Q: The target is a cupin from Bacteroidota, possibly one domain of it, and the binder is an 85-residue minibinder.

Target sequence: MYIREAIEFNPHKPTVLVIKKTDTLKMFCVALCKNQLLKKHQAKVPSFLLVLKGSVDFLIGEERITLRELETFQIPVHVDHEVSGLFDENIILITQELD

Starting binder: MDVEAAKERLREVLGDLGDSFIDFLDRAEEEGELDDEEEFRDAFVQFAQIQYAINEKQAEELFDAFEEMLGGNADEFKERVKALQ

A model of the two together, with the target as the first chain:
Amino acid sequence: MYIREAIEFNPHKPTVLVIKKTDTLKMFCVALCKNQLLKKHQAKVPSFLLVLKGSVDFLIGEERITLRELETFQIPVHVDHEVSGLFDENIILITQELD
Amino acid sequence: MDVEAAKERLREVLGDLGDSFIDFLDRAEEEGELDDEEEFRDAFVQFAQIQYAINEKQAEELFDAFEEMLGGNADEFKERVKALQ
């Protein structure tokens, strides 16, 4: 798969591109336009975030963390978080190990 | 939507597997997303895509099954959620 060609940006909502899903692994991309919001939610399993393109603001608890291209972040379980795109086109990769 | 009735139905149909949907409904209520059908559908679809790592079409199908459950037929919803584990 070539993520640059497979990913889609929608000006009205975030989009998700599934990369890989097995019994023990979930990998997916989220595409965000500028100021577009991946609404507040919690992860049920530890999640690893990598910024593939652009930059995002990551809101977790009461903290705001700016993540630049190729920066990583470990998302803890059961903590509210929200992501917003800072550039015109932003892509994050989420990886989750199950079990 | 009667959010408390929906939560009760989720507990009946899914037991512990319904917890993620109950948490989603609580957040949608806090965000004022329960009153507008299109807004609720969009919120559900994003939740399902992230929760289960599925594409938009699969999440929309899950939403349709969720609505059928609220209408009295939970068979497809239960089957789909179990398959997503």

How does the binder sit?

A: All structures and binding effects here are computed, not measured. The binder's third helix lies against the target's strands, with Gln46 on target Leu38, Gln49 on Val16, and Ile50 on Phe28 and Leu38. Around this patch, binder Asp23, Glu33 and Glu56 form salt bridges with target Lys44, Lys39 and Lys13, and binder Arg27 pairs with target Asp80. This design is the current lead, on which each round builds until something outranks it.

Q: The first round is E31D/Q49I/E56Q. Binder Glu31 grazes target Lys40, Gln49 rests on Val16, and Glu56 pairs with Lys13. What happens?

A: It ranks far worse, with no reliable pose. Gln56 cannot form a salt bridge, but any of the three mutations could be responsible.

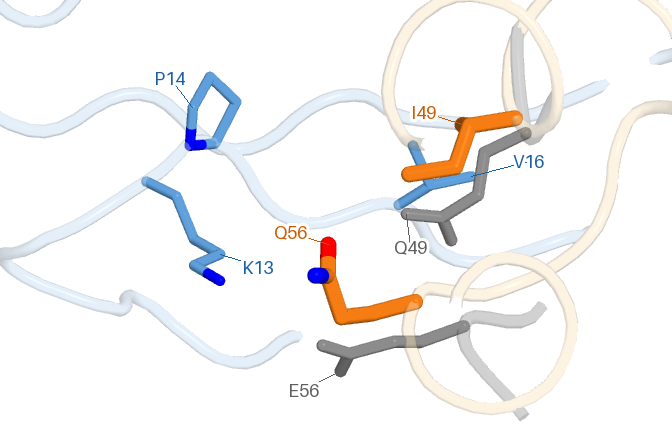
Q49I and E56Q near target Lys13, Pro14 and Val16, with old side chains gray, new ones orange and target residues blue. In every panel, a dashed line is a polar contact in that particular model; a bond that most other predictions lack is treated as absent in the text.

Q: What about R27Q/Q46E/I54F? Arg27, in helix 2, touches target His41, Gln42 and Asp80; Gln46 lies on Leu38; and loop residue Ile54 brushes Val16, Val18 and Lys21.

A: Binding is predicted to weaken. Gln27 hydrogen-bonds to the target's Lys40 backbone, Glu46 shifts to Pro14, and Phe54 stays peripheral. Losing the Asp80 and Leu38 contacts may contribute.

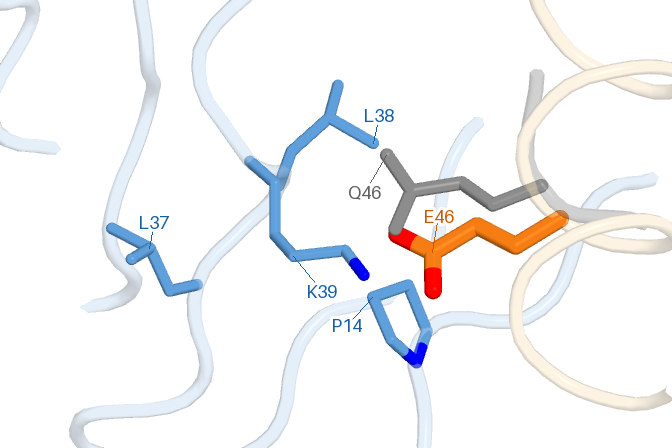
Q46E with target Pro14, Leu37, Leu38 and Lys39.

Q: R27Y/Q51N/Y52F also replaces the arginine. Gln51 and Tyr52, in helix 3, make backbone hydrogen bonds to target Lys26 and Lys21.

A: The ranking is about the same, so the lead stays. Both backbone bonds survive. Tyr27 lies against target Lys40, His41 and Asp80 and bonds to the backbone of the first two, perhaps compensating for the lost salt bridge.

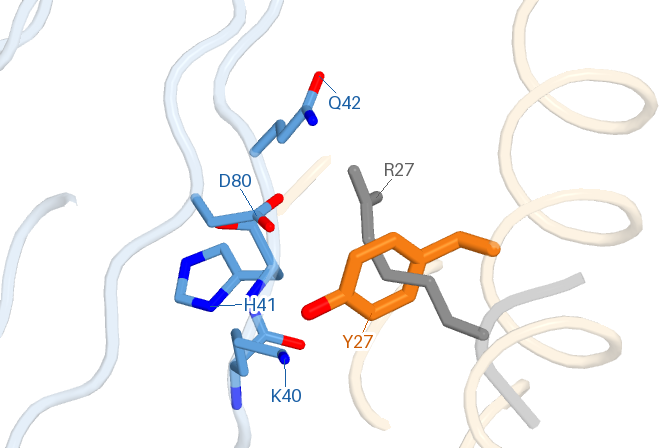
R27Y with target Lys40, His41, Gln42 and Asp80.

Q: And D42S/Y52P/L84Q? Besides Tyr52's bond to target Lys21, Asp42 in helix 3 skims Lys13, and Leu84 in helix 5 skims Lys21.

A: This ranks far worse, and the binder cannot be placed with confidence. Proline may distort the end of helix 3, though its effect is not isolated.

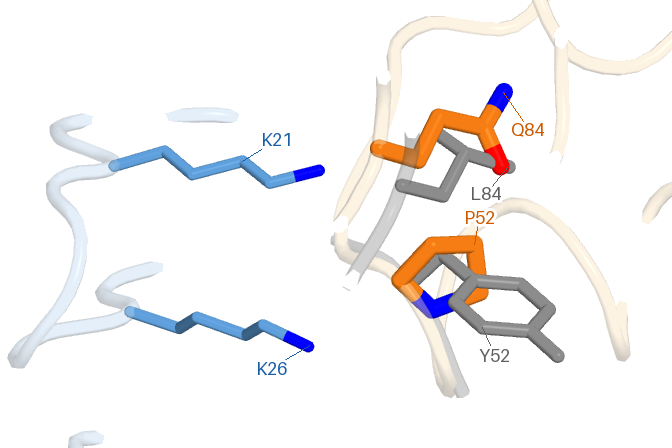
Y52P and L84Q with target Lys21 and Lys26.

Q: E31K/I50F changes the glutamate near target Lys40 and the isoleucine against Phe28 and Leu38. How does it fare?

A: Predicted binding weakens greatly, leaving no dependable pose. Lys31 could repel the target's lysines, or Phe50 could crowd the interface.

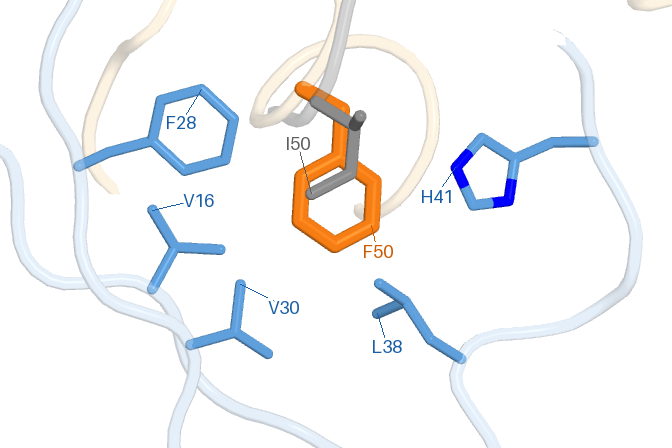
I50F with target Val16, Phe28, Val30, Leu38 and His41.

Q: What does A53D do alone? Ala53 sits in the loop after helix 3, against target Lys26.

A: It ranks far worse, and no convincing pose emerges. Despite the neighbouring lysine, this spot probably has little room for a larger, charged group that must shed its water.

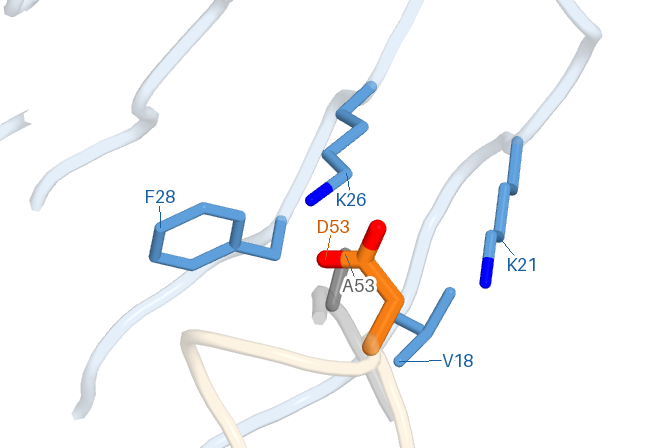
A53D with target Val18, Lys21, Lys26 and Phe28.

Q: Next is N55E/L84V. Loop residue Asn55 hardly reaches target Val18, and Leu84 only brushes Lys21.

A: The pair ranks better and becomes the current lead. Glu55 lies against target Val18 and hydrogen-bonds to its backbone, while Val84 makes a backbone bond to Lys21. The longer glutamate may reach the strand more easily, but either mutation could be helping.

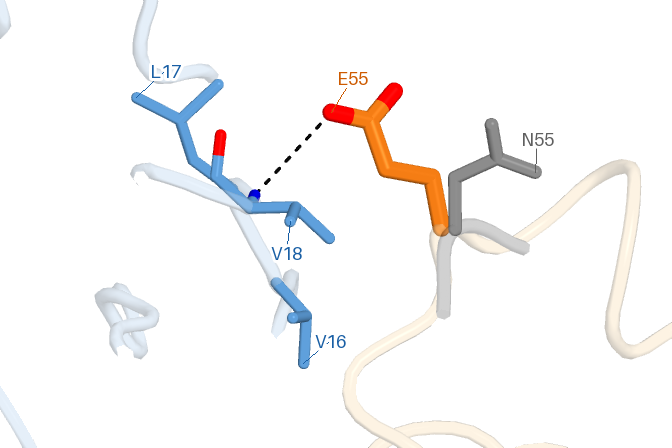
N55E with target Val16, Leu17 and Val18.

Q: On that lead, what about I50F/Y52L/E56D? The old residues contact target Phe28 and Leu38, Lys21, and Lys13, respectively.

A: It ranks worse. Phe50 spreads over target Pro14, Val16, Val30 and Leu38, Leu52 keeps the backbone bond, and Asp56 trades Lys13 for Thr15 and the Val16 backbone. Binder Glu33 also loses its salt bridge, and Gln46 leaves target Leu38. The new contacts apparently do not repay the rearrangement.

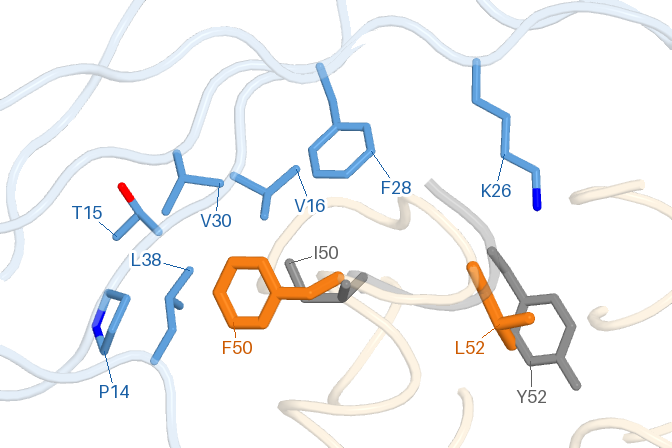
I50F and Y52L with target Pro14, Val16, Lys26, Phe28, Val30 and Leu38.

Q: And Y52V by itself, at the backbone bond to target Lys21?

A: Predicted binding is essentially unchanged, and the lead stands. Val52 keeps the bond, suggesting the ring is dispensable. Binder Glu33 loses its salt bridge, while Gln46, Ile50 and Gln51 gain contacts along the target's Lys39 to Gln42 loop.

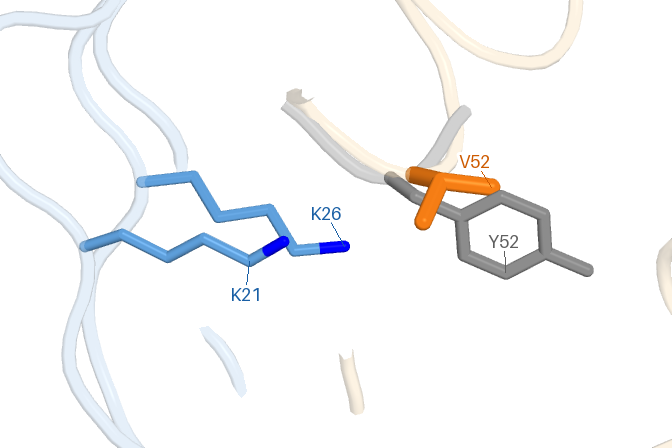
Y52V with target Lys21 and Lys26.

Q: What about Q49I alone, where glutamine rests on target Val16?

A: That ranks far worse. Ile49 still touches Val16, but binder Glu55 loses its hold on target Val18. Isoleucine branches close to the backbone, which may prevent the neighbouring loop from settling against the strand.

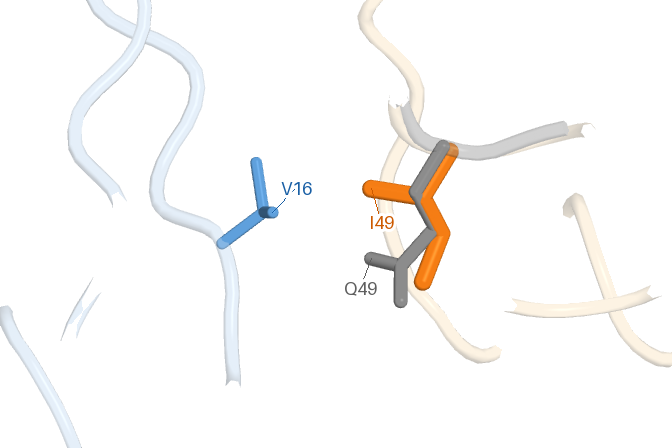
Q49I with target Val16.

Q: Consider D42E/Q46I/A53D. Asp42 grazes target Lys13, Gln46 touches Leu38 and bonds to the Lys39 backbone, and Ala53 now meets both Lys26 and Phe28.

A: A large weakening is predicted, with no trustworthy pose. A53D did this alone earlier and may suffice here, although Ile46 also cannot make a side-chain hydrogen bond.

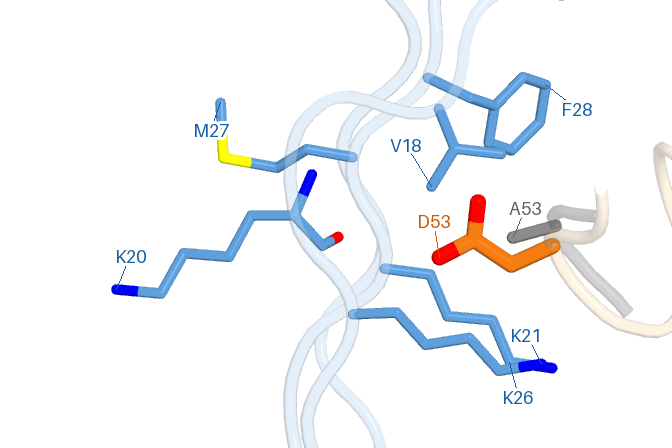
A53D, with the variant laid onto the earlier design's pose, near target Val18, Lys21, Lys26 and Phe28.

Q: What does Q49M do, again at the contact with target Val16?

A: It is predicted to strengthen binding and becomes the current lead. Met49 lies on Val16, and binder Glu55 adds a contact with target Leu17. Methionine is unbranched like glutamine but less polar, so it plausibly suits the valine without the awkward shape of isoleucine.

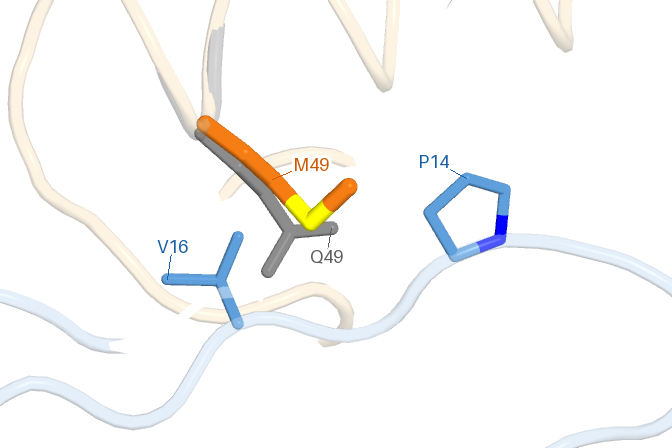
Q49M with target Pro14 and Val16.

Q: Now E55G. Glu55 lies along target Leu17 and Val18 and bonds to the Val18 backbone.

A: The design ranks worse. Gly55 scarcely reaches Val18. Removing the side chain takes away both packing and the hydrogen bond, and may loosen the loop.

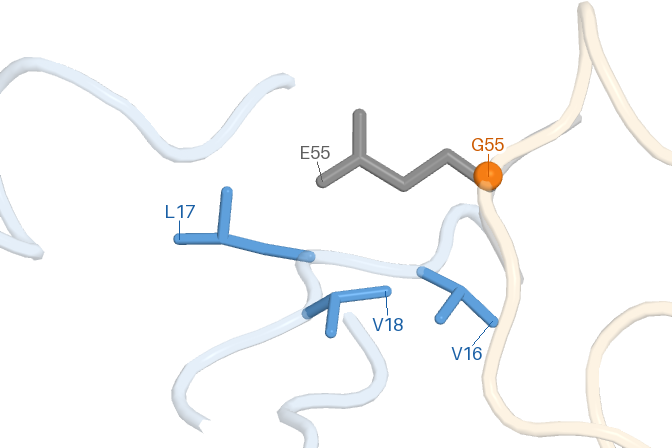
E55G with target Val16, Leu17 and Val18.

Q: How about S20D/E31D/E39A? In helix 2, Ser20 brushes target Lys44 and Glu31 now pairs with Lys40. Glu39, in helix 3, has no lasting target contact.

A: This ranks better, and all three carry into the current lead. Asp20 forms a salt bridge with target Lys44, while Asp31 and Ala39 make no stable contact. Binder Arg27 settles against target Lys40, and Gln46 bonds to the Leu37 backbone. The new bridge may help, but another is lost and no mutation is isolated.

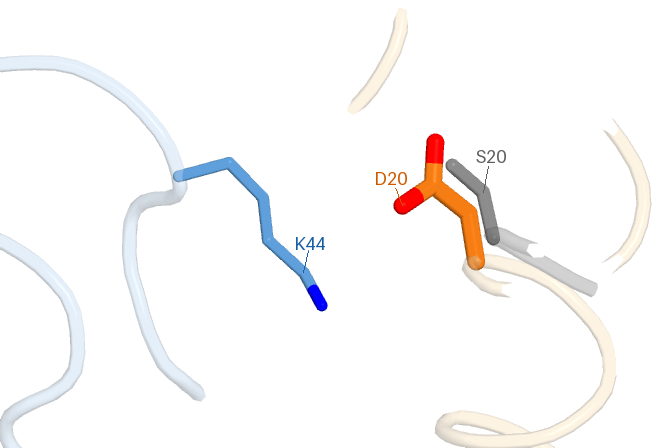
S20D with target Lys44.

Q: Then R27E/A53S/E56K? Arg27 pairs with target Asp80 but sits close to the like-charged Lys40, Ala53 meets Lys26 and Phe28, and Glu56 pairs with Lys13.

A: It ranks far worse, with no credible pose. The charge reversals could turn two salt bridges into repulsions, and serine adds polarity at an apparently snug spot. Their shares cannot be separated.

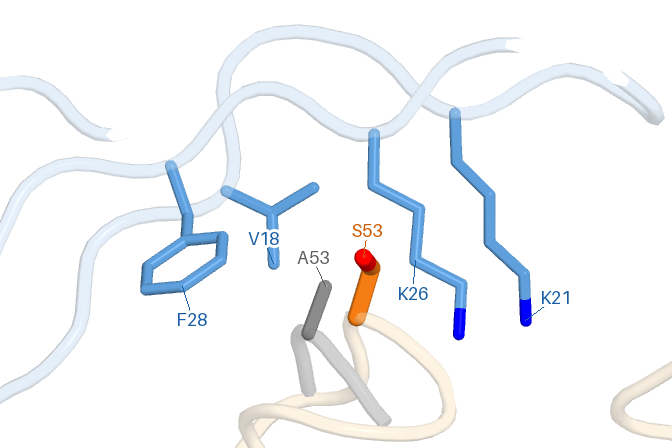
A53S with target Val18, Lys21, Lys26 and Phe28.

Q: What of I50L/Y52W/E55Q? Ile50 lies on target Leu38, Tyr52 bonds to Lys21, and Glu55 holds Leu17 and Val18.

A: Binding is predicted to weaken sharply. Leu50 moves to target Phe28 and His41, Trp52 keeps the backbone bond, and Gln55 only skims Val16. Binder Glu33 also loses its salt bridge. Neutral glutamine may hold the strand less well than glutamate, though the other mutations could contribute.

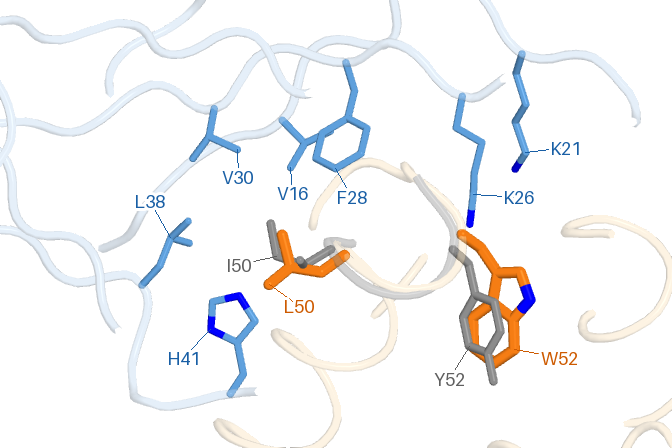
I50L and Y52W with target Val16, Lys21, Lys26, Phe28, Leu38 and His41.

Q: And Q51D/E55L? Gln51 now only brushes target Lys26 and Lys44, while Glu55 has the same hold on Leu17 and Val18.

A: This ranks far worse. Asp51 makes a backbone bond to target Lys26, but Leu55 makes only glancing contact with Val16 and Val18, and binder Asp20 loses its salt bridge. The missing bond to the strand is a likely cause.

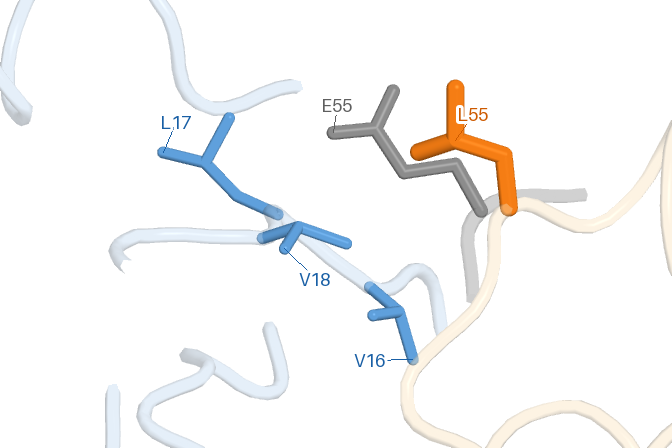
E55L with target Val16, Leu17 and Val18.

Q: What happens when E55L alone replaces that glutamate on target Leu17 and Val18?

A: It too ranks far worse, so Q51D is not needed for the drop. Leu55 merely grazes target Val16, and binder Gln46 loses its bond to the Leu37 backbone. Although the strand's side chains are hydrophobic, its backbone seems to need a hydrogen-bond acceptor, which leucine's side chain cannot supply.

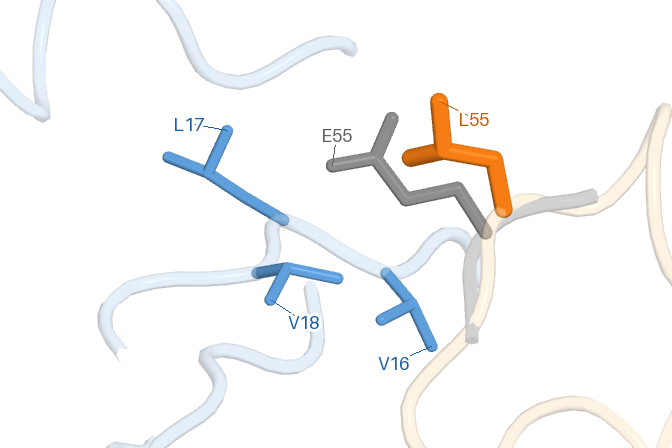
E55L beside target Val16, Leu17 and Val18.

Q: Which design is best overall?

A: The one carrying S20D/E31D/E39A/Q49M/N55E/L84V. It ranks far better than the start, and its interface is predicted with confidence.

Final binder: MDVEAAKERLREVLGDLGDDFIDFLDRAEEDGELDDEEAFRDAFVQFAMIQYAIEEKQAEELFDAFEEMLGGNADEFKERVKAVQ

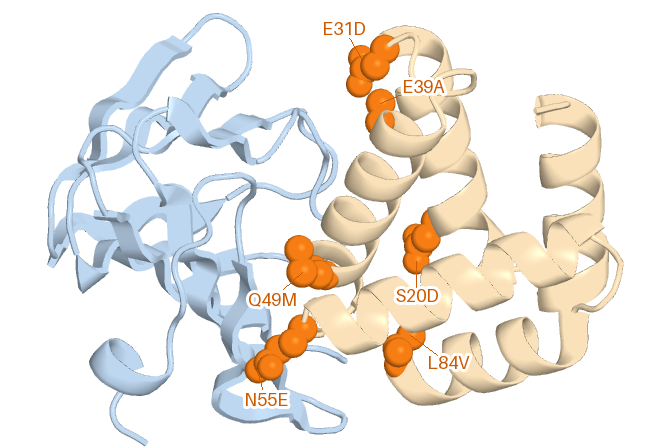
The whole final complex, with the target pale blue, the binder pale orange and side chains that differ from the start as orange spheres.

Q: What does this target want from a binder?

A: The predictions favor a closely fitted hydrophobic centre with specific hydrogen bonds beside it. The clearest preferences are flexible, unbranched Met49 on target Val16, small Ala53 against Lys26 and Phe28, and Glu55 bonding to the Val18 backbone. Binder Gln46 and Ile50 cover target Leu38, with Gln46 also bonding to the nearby backbone, though neither is varied alone. Position 52 works through its backbone and accepts valine as readily as tyrosine.

At the rim, the favored design sets acids against target lysines: Asp20 and Asp23 with Lys44, Glu33 with Lys39, and Glu56 with Lys13. Binder Arg27 meets target Asp80. The predictions argue against isoleucine at binder position 49, aspartate at 53, and glycine or leucine at 55. On evidence from combined mutations only, they also disfavor proline at 52, phenylalanine at 50, and lysines facing the target's own.